The target was KDI19_15805, a UPF0250 protein from Gammaproteobacteria, or possibly one domain of it. Its site comprised helical surface, adjoining loops and a few strand residues.

Target sequence: MTTTPRIEFPCDYPVKVIAEAEEGLLHEVVSIAQRHDPTLVMTRVTERMSRNGAYNAITIQLWATGEGQLQRLFEELKECQAVRMVL

Starting antibody Fv, heavy chain (HC) and light chain (LC): VH: QVQLVQSGSELKKPGASVKVSCKASGYTFTNYGINWVRQAPGQGLEWMGWILAYTGRPTYAQGFTGRFVFSLDTSVSTAYLQISSLKAEDTAVYYCARLYFKSVSGGGSVPVMDVWGQGTTVTVSS VL: DIQMTQSPSTLSASVGDRVTITCRASQSIRSVLAWYQQKPGKAPKLLIYKASNLESGVPSRFSGSGSGTEFTLTISSLQPDDFATYYCQQSFTTRWTFGQGTKLEIK

Co-folded model of the target and the binder:
Amino acid sequence: MTTTPRIEFPCDYPVKVIAEAEEGLLHEVVSIAQRHDPTLVMTRVTERMSRNGAYNAITIQLWATGEGQLQRLFEELKECQAVRMVL
Amino acid sequence: QVQLVQSGSELKKPGASVKVSCKASGYTFTNYGINWVRQAPGQGLEWMGWILAYTGRPTYAQGFTGRFVFSLDTSVSTAYLQISSLKAEDTAVYYCARLYFKSVSGGGSVPVMDVWGQGTTVTVSS
Amino acid sequence: DIQMTQSPSTLSASVGDRVTITCRASQSIRSVLAWYQQKPGKAPKLLIYKASNLESGVPSRFSGSGSGTEFTLTISSLQPDDFATYYCQQSFTTRWTFGQGTKLEIK
């Protein structure tokens, strides 16, 4: 049996986006995230390319204010055609 | 050395416009945000909002969604505050300040205004 | 918006005194509060973040405490350089608010 620690908001929350690499992907992902966290500055965002350059892993340290905010953000990110996974 | 340098004082008549500049140096401008803060003569500090430099997305405090516009020119690492239809009540010192996230022990971070411009006095009088 | 109320509005004290400035929030902001110092004609300067953490270069005579709705800034032994106006500021919500300020005057 597993237990999940209770998240106490507001907090830093790492959101990971795995997407097909394409021009403008980072700007699009950050623009979406900023609608849900208007404090999001780029020092809280990291990028890592796959070995062959086909995929991009974007990690966002989000200022998370609630479960509903996270759910709406995940839904919007998953609607991007290039986005394969949101964790 | 992180620095914000603002444009000089402005004397304007009611109804005019003013554009205050805030030039950043010593850091990667697009990595951060710029706050704007107003202080009327003899009064306290009033947060007006911020603009995030990577996307240009602004956030305005209540009461600042009309005649006040934040903008950027990232090619010269500069943020702008434009005030239109100036009123006598707009007389104030206007500060810019960098939006920065401080790490805290135990994990996490909090946003602060860590570096401030010197202020720009805007005087609106007949 | 969250209202931030400081007390007192003005405080007169002598060099060497211990002084305390209070900040009250209209609803819980947990510990997401900063303190700023402003001297006449100058820009504000960050002193304390997340209620109790001193910013680099701030003298150790400054301290902050509190959580929820009640916060204090304390100067343990007042120095002439501490004559200034002090502001608390919440950054818990995306609509930041300052307290109205406390002017600290040297007797």

Antibody residues were numbered sequentially along each chain and are marked HC or LC; unmarked residues belong to the target. Every structure and effect described here came from computational prediction, and none was measured.

Initially, HC CDR-H1 lay against Met42 and Thr43, while CDR-H2 covered the surface from Leu26 to Thr39. CDR-H3 reached Asp12, Thr39, Val41 and Arg44, and the LC met Glu8 to Pro10, Pro38 and Trp63. This design was the first running best.

In comparison to the running best, the mutant carrying HC Y54F and F101R showed a predicted loss of affinity. HC Tyr54 had rested on Leu26, His27, Val30 and Met42, and HC Phe101 on Thr39, Val41 and Arg44. The changes removed a hydroxyl from one ring and replaced the other with a cation, but the mutant could not be placed reliably, leaving the cause open.

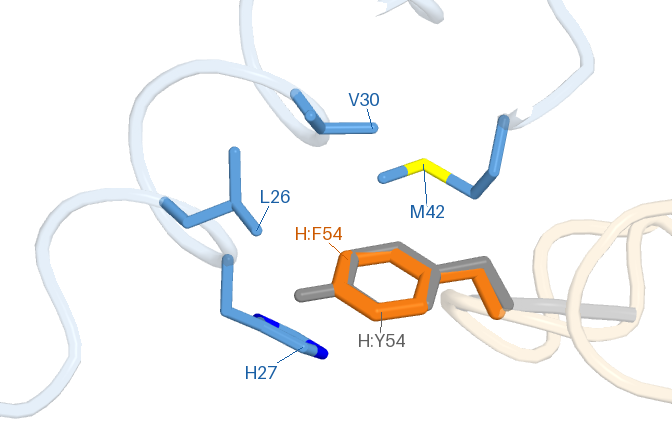
HC Y54F beside Leu26, His27, Val30 and Met42, with the old side chain gray, the new one orange and target residues blue. These views use one predicted model apiece and draw its polar contacts as dashes; only those that persist from model to model count as bonds in the text.

After HC Y32K and L52I, predicted affinity was greatly reduced. HC Tyr32 had leaned on Thr43, and HC Leu52 on Gln34. No dependable pose emerged, although trading a flat ring for a flexible cation, or branching a side chain nearer the backbone, could have spoiled either fit.

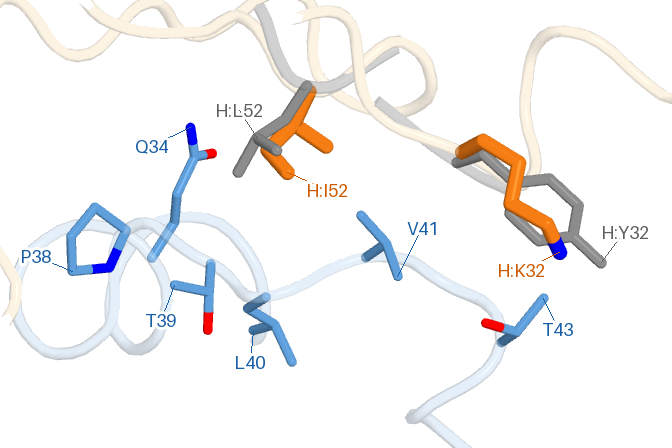
HC L52I and Y32K near Gln34, Val41 and Thr43.

The HC L52A and T55D mutant was predicted to be a much weaker binder. Both original residues had touched Gln34, HC Thr55 also through a hydrogen bond. The new arrangement was uncertain, but a shortened side chain and an added carboxylate may have left Gln34 poorly held.

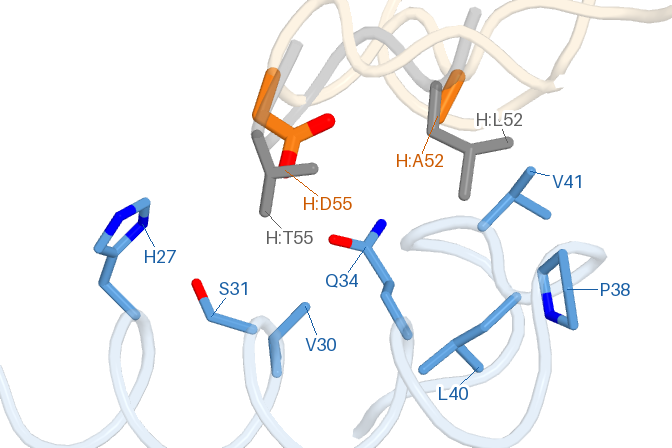
HC L52A and T55D around Gln34.

Following HC Y32A and L52P, the antibody was expected to bind more weakly. Alanine lacked the ring that had met Thr43, and proline replaced the leucine against Gln34 while constraining the backbone. Lost packing was plausible, though no trustworthy complex was obtained.

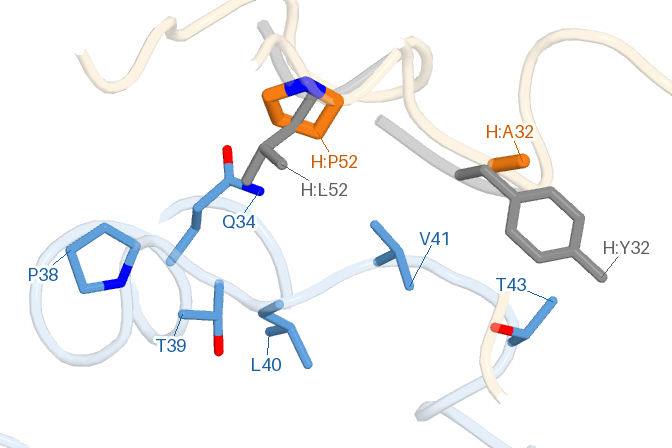
HC L52P and Y32A near Gln34 and Thr43.

The mutant carrying HC N31Q and LC T94V showed essentially no change in predicted affinity, and neither change was kept. HC Gln31 retained the backbone hydrogen bonds to Met42 and Thr43, which required no particular side chain, and added contact with Met42. LC Val94 sat against Pro38 as the similarly shaped threonine had.

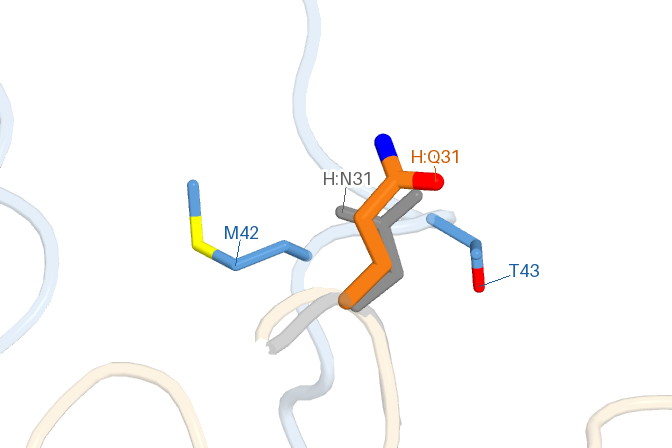
HC N31Q beside Met42 and Thr43.

Computed affinity fell sharply after HC L52R and G108P. A long, charged side chain replaced the leucine at Gln34, and a rigid proline replaced a glycine that had only grazed Asp12. Crowding or loop strain may have contributed, but the binding geometry was unresolved.

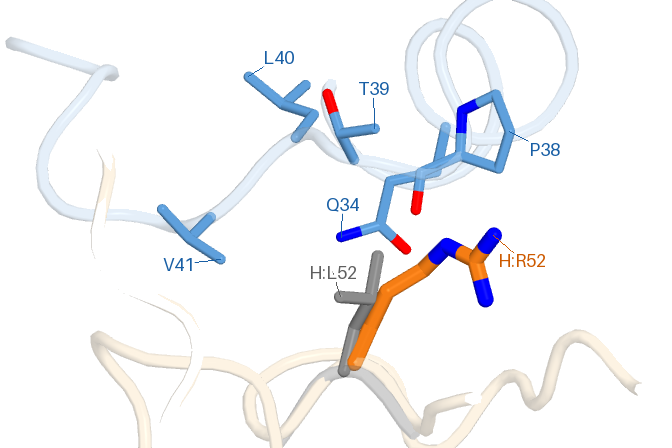
HC L52R, laid onto the earlier design's pose, near Gln34 and Pro38 to Val41.

With HC L52F and F101P, the mutant was predicted to be by far the weaker binder. It placed a bulkier group where leucine had met Gln34 and removed the ring lying across Thr39, Val41 and Arg44. Without a credible pose, the two effects could not be separated.

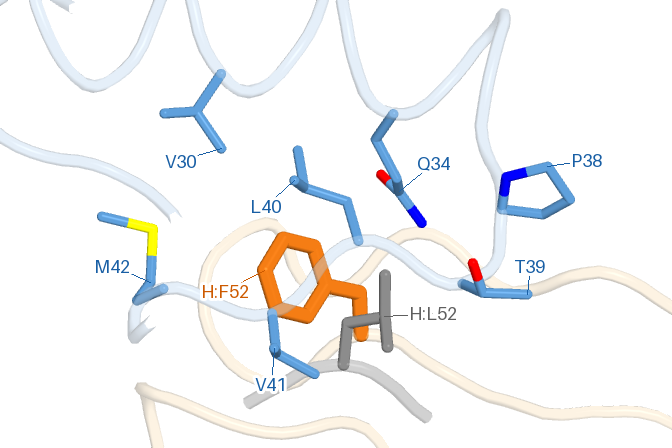
HC L52F near Val30, Gln34 and Pro38 to Met42.

Following HC Y32R and LC R30H, modelled binding was much weaker. LC Arg30 had formed a salt bridge with Glu8 and a hydrogen bond to the Phe9 backbone, which the shorter, largely neutral histidine would probably struggle to reproduce. The HC Tyr32 ring at Thr43 was also removed, and the mutant's contacts remained undetermined.

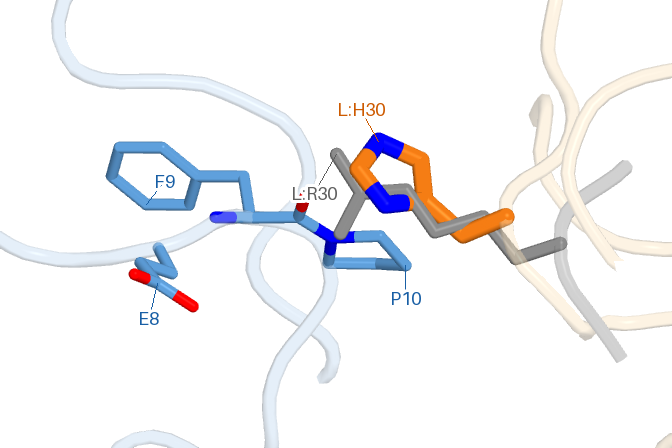
LC R30H beside Glu8, Phe9 and Pro10.

The mutant carrying HC Y54F and L99F showed a predicted gain in affinity and became the running best. HC Phe54 kept the contacts with Leu26, His27, Val30 and Met42, suggesting that this mostly apolar patch needed no hydroxyl. HC Phe99 reached Thr39 as well as Val41, while HC Phe101 exchanged Val41 for Trp63, and HC Asn31 lost its packing against Thr43. Fuller coverage by the larger residue at HC 99 may have helped, though neither change was isolated.

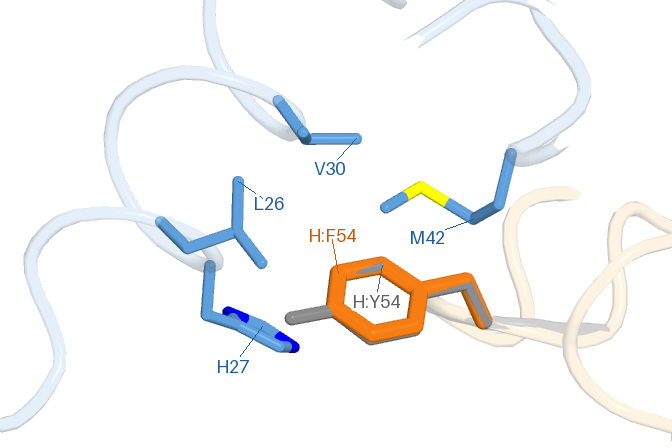
HC Y54F against Leu26, His27, Val30 and Met42.

After HC L52Q and the reversion F54Y, predicted affinity was greatly reduced, and no reliable pose was found. Tyrosine had already fitted the Leu26 and Val30 patch in the starting design, so suspicion fell mainly on the polar amide replacing leucine beside Gln34.

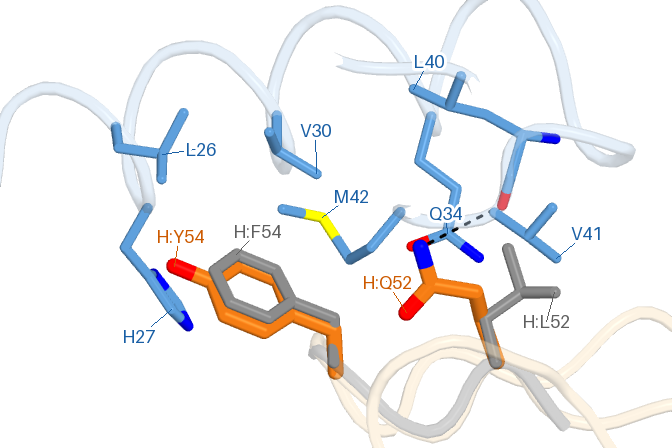
HC F54Y and L52Q near Leu26, His27, Val30, Gln34 and Met42.

The HC F101P and V104G mutant was predicted to be the stronger binder and was carried forward. HC Pro101 touched Val41 and Arg44, whereas phenylalanine had touched Thr39, Arg44 and Trp63. Neither residue at HC 104 made lasting contact. HC Asn31 lost its backbone bond to Thr43, and LC Val32 left Trp63. These contacts did not explain the gain, which may have reflected altered loop conformation.

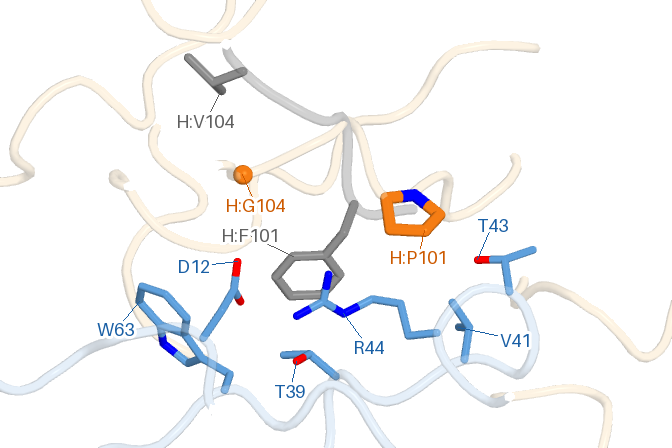
HC F101P and V104G near Thr39, Val41, Arg44 and Trp63.

Following HC L52N and R57E, the antibody was expected to bind far more weakly. HC Asn52 still met Gln34 and added a hydrogen bond to the Leu40 backbone, but HC Glu57 kept only Gln34, losing Arg35. HC Trp50 gave up its packing and hydrogen bond at Pro38 and gained Val41, while HC Asn31 left Met42. New contacts from HC Thr55 to Val30 and HC Pro111 to Thr39 apparently could not compensate.

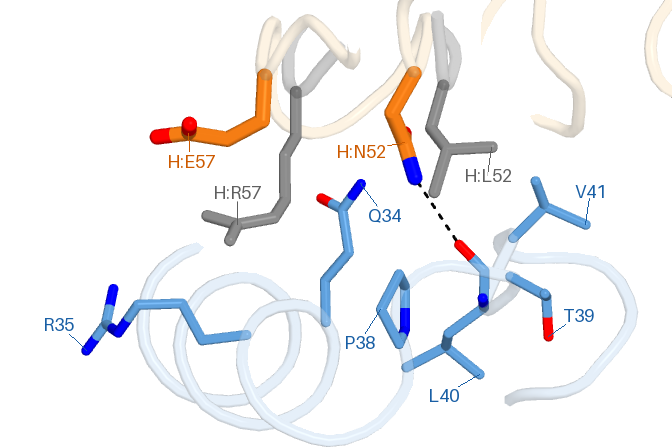
HC L52N and R57E near Gln34, Arg35, Pro38 and Leu40.

The mutant carrying HC Y32E and S105H showed a large predicted loss of affinity and could not be positioned with confidence. HC Ser105 had made no persistent contact, so losing the HC Tyr32 ring against Thr43 seemed the likelier cause, consistent with the earlier replacements there.

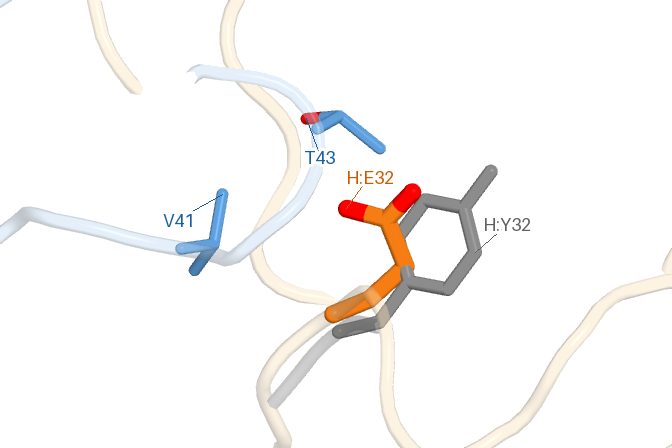
HC Y32E beside Val41 and Thr43.

Computed affinity dropped steeply after HC F99D and LC R30I. Aspartate put a charge where phenylalanine had covered Thr39 and Val41, and isoleucine could not supply the hydrogen bond that LC Arg30 then made to the Pro10 backbone. Either might have been costly, but the pose was too uncertain to tell.

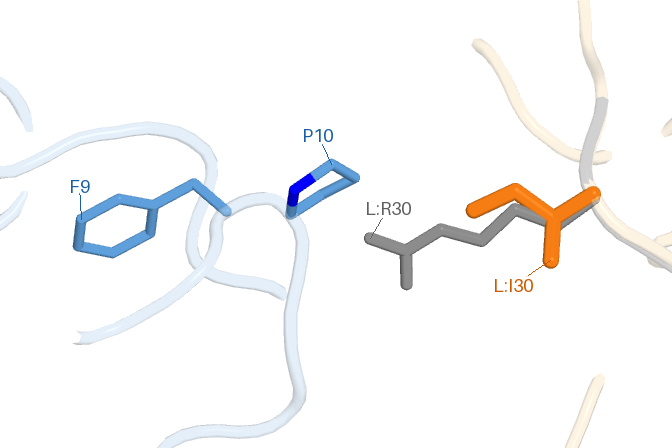
LC R30I, laid onto the earlier design's pose, beside Phe9 and Pro10.

With HC P101R and G108N, the mutant was predicted to be the stronger binder and became the running best. HC Arg101 gave up proline's contact with Val41 but hydrogen-bonded to Thr39 and lay against Trp63 and Arg44, despite sharing the latter's charge. Where glycine had only brushed Asp12 and Trp63, HC Asn108 contacted Cys11 and Trp63 and bonded to the Asp12 backbone. HC Ser109 gained hydrogen bonds to Asp12 and Arg44. This polar network probably outweighed the repulsion, although the credit could not be divided between the changes.

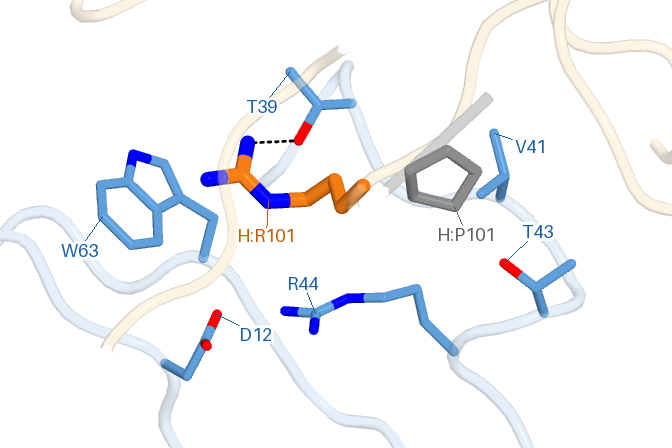
HC P101R near Asp12, Thr39, Val41, Arg44 and Trp63.

This mutant was the best overall, with a confidently modelled interface and a predicted affinity far above that of the starting design. It carried HC Y54F, L99F, F101R, V104G and G108N. The pair Y54F and F101R had lowered predicted affinity in the original background, so its value evidently depended on the surrounding residues.

Final sequence: VH: QVQLVQSGSELKKPGASVKVSCKASGYTFTNYGINWVRQAPGQGLEWMGWILAFTGRPTYAQGFTGRFVFSLDTSVSTAYLQISSLKAEDTAVYYCARFYRKSGSGGNSVPVMDVWGQGTTVTVSS VL: DIQMTQSPSTLSASVGDRVTITCRASQSIRSVLAWYQQKPGKAPKLLIYKASNLESGVPSRFSGSGSGTEFTLTISSLQPDDFATYYCQQSFTTRWTFGQGTKLEIK

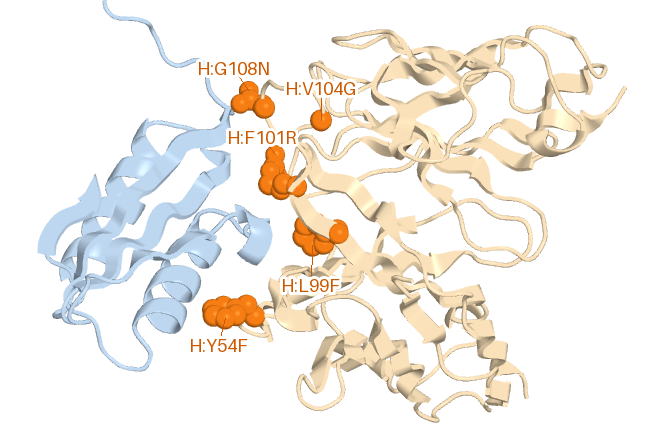
The final complex, with the target pale blue, the binder pale orange and side chains differing from the start as orange spheres.

On the helical side of the site, the predictions favored an aromatic ring at HC 54 against Leu26, His27, Val30 and Met42, with HC Leu52, Thr55 and Arg57 around Gln34 and HC Trp50 at Pro38. They also favored rings at HC 99 over Thr39 and Val41 and at HC 32 against Thr43, beside the backbone pairing of HC 31. Around Asp12, Arg44 and Trp63, they favored hydrogen-bonding side chains, namely HC Arg101, Asn108 and Ser109 together, although HC 101 had also accommodated phenylalanine and proline. The Glu8 to Pro10 loop was best matched by the long cation of LC Arg30, with LC Phe92 against Pro10.

The changes to avoid were replacements of HC Leu52, HC Tyr32 or LC Arg30, and acidic residues at HC 55, 57 or 99. Every such mutant had lower predicted affinity, though each carried two changes, so no single substitution was shown to be responsible.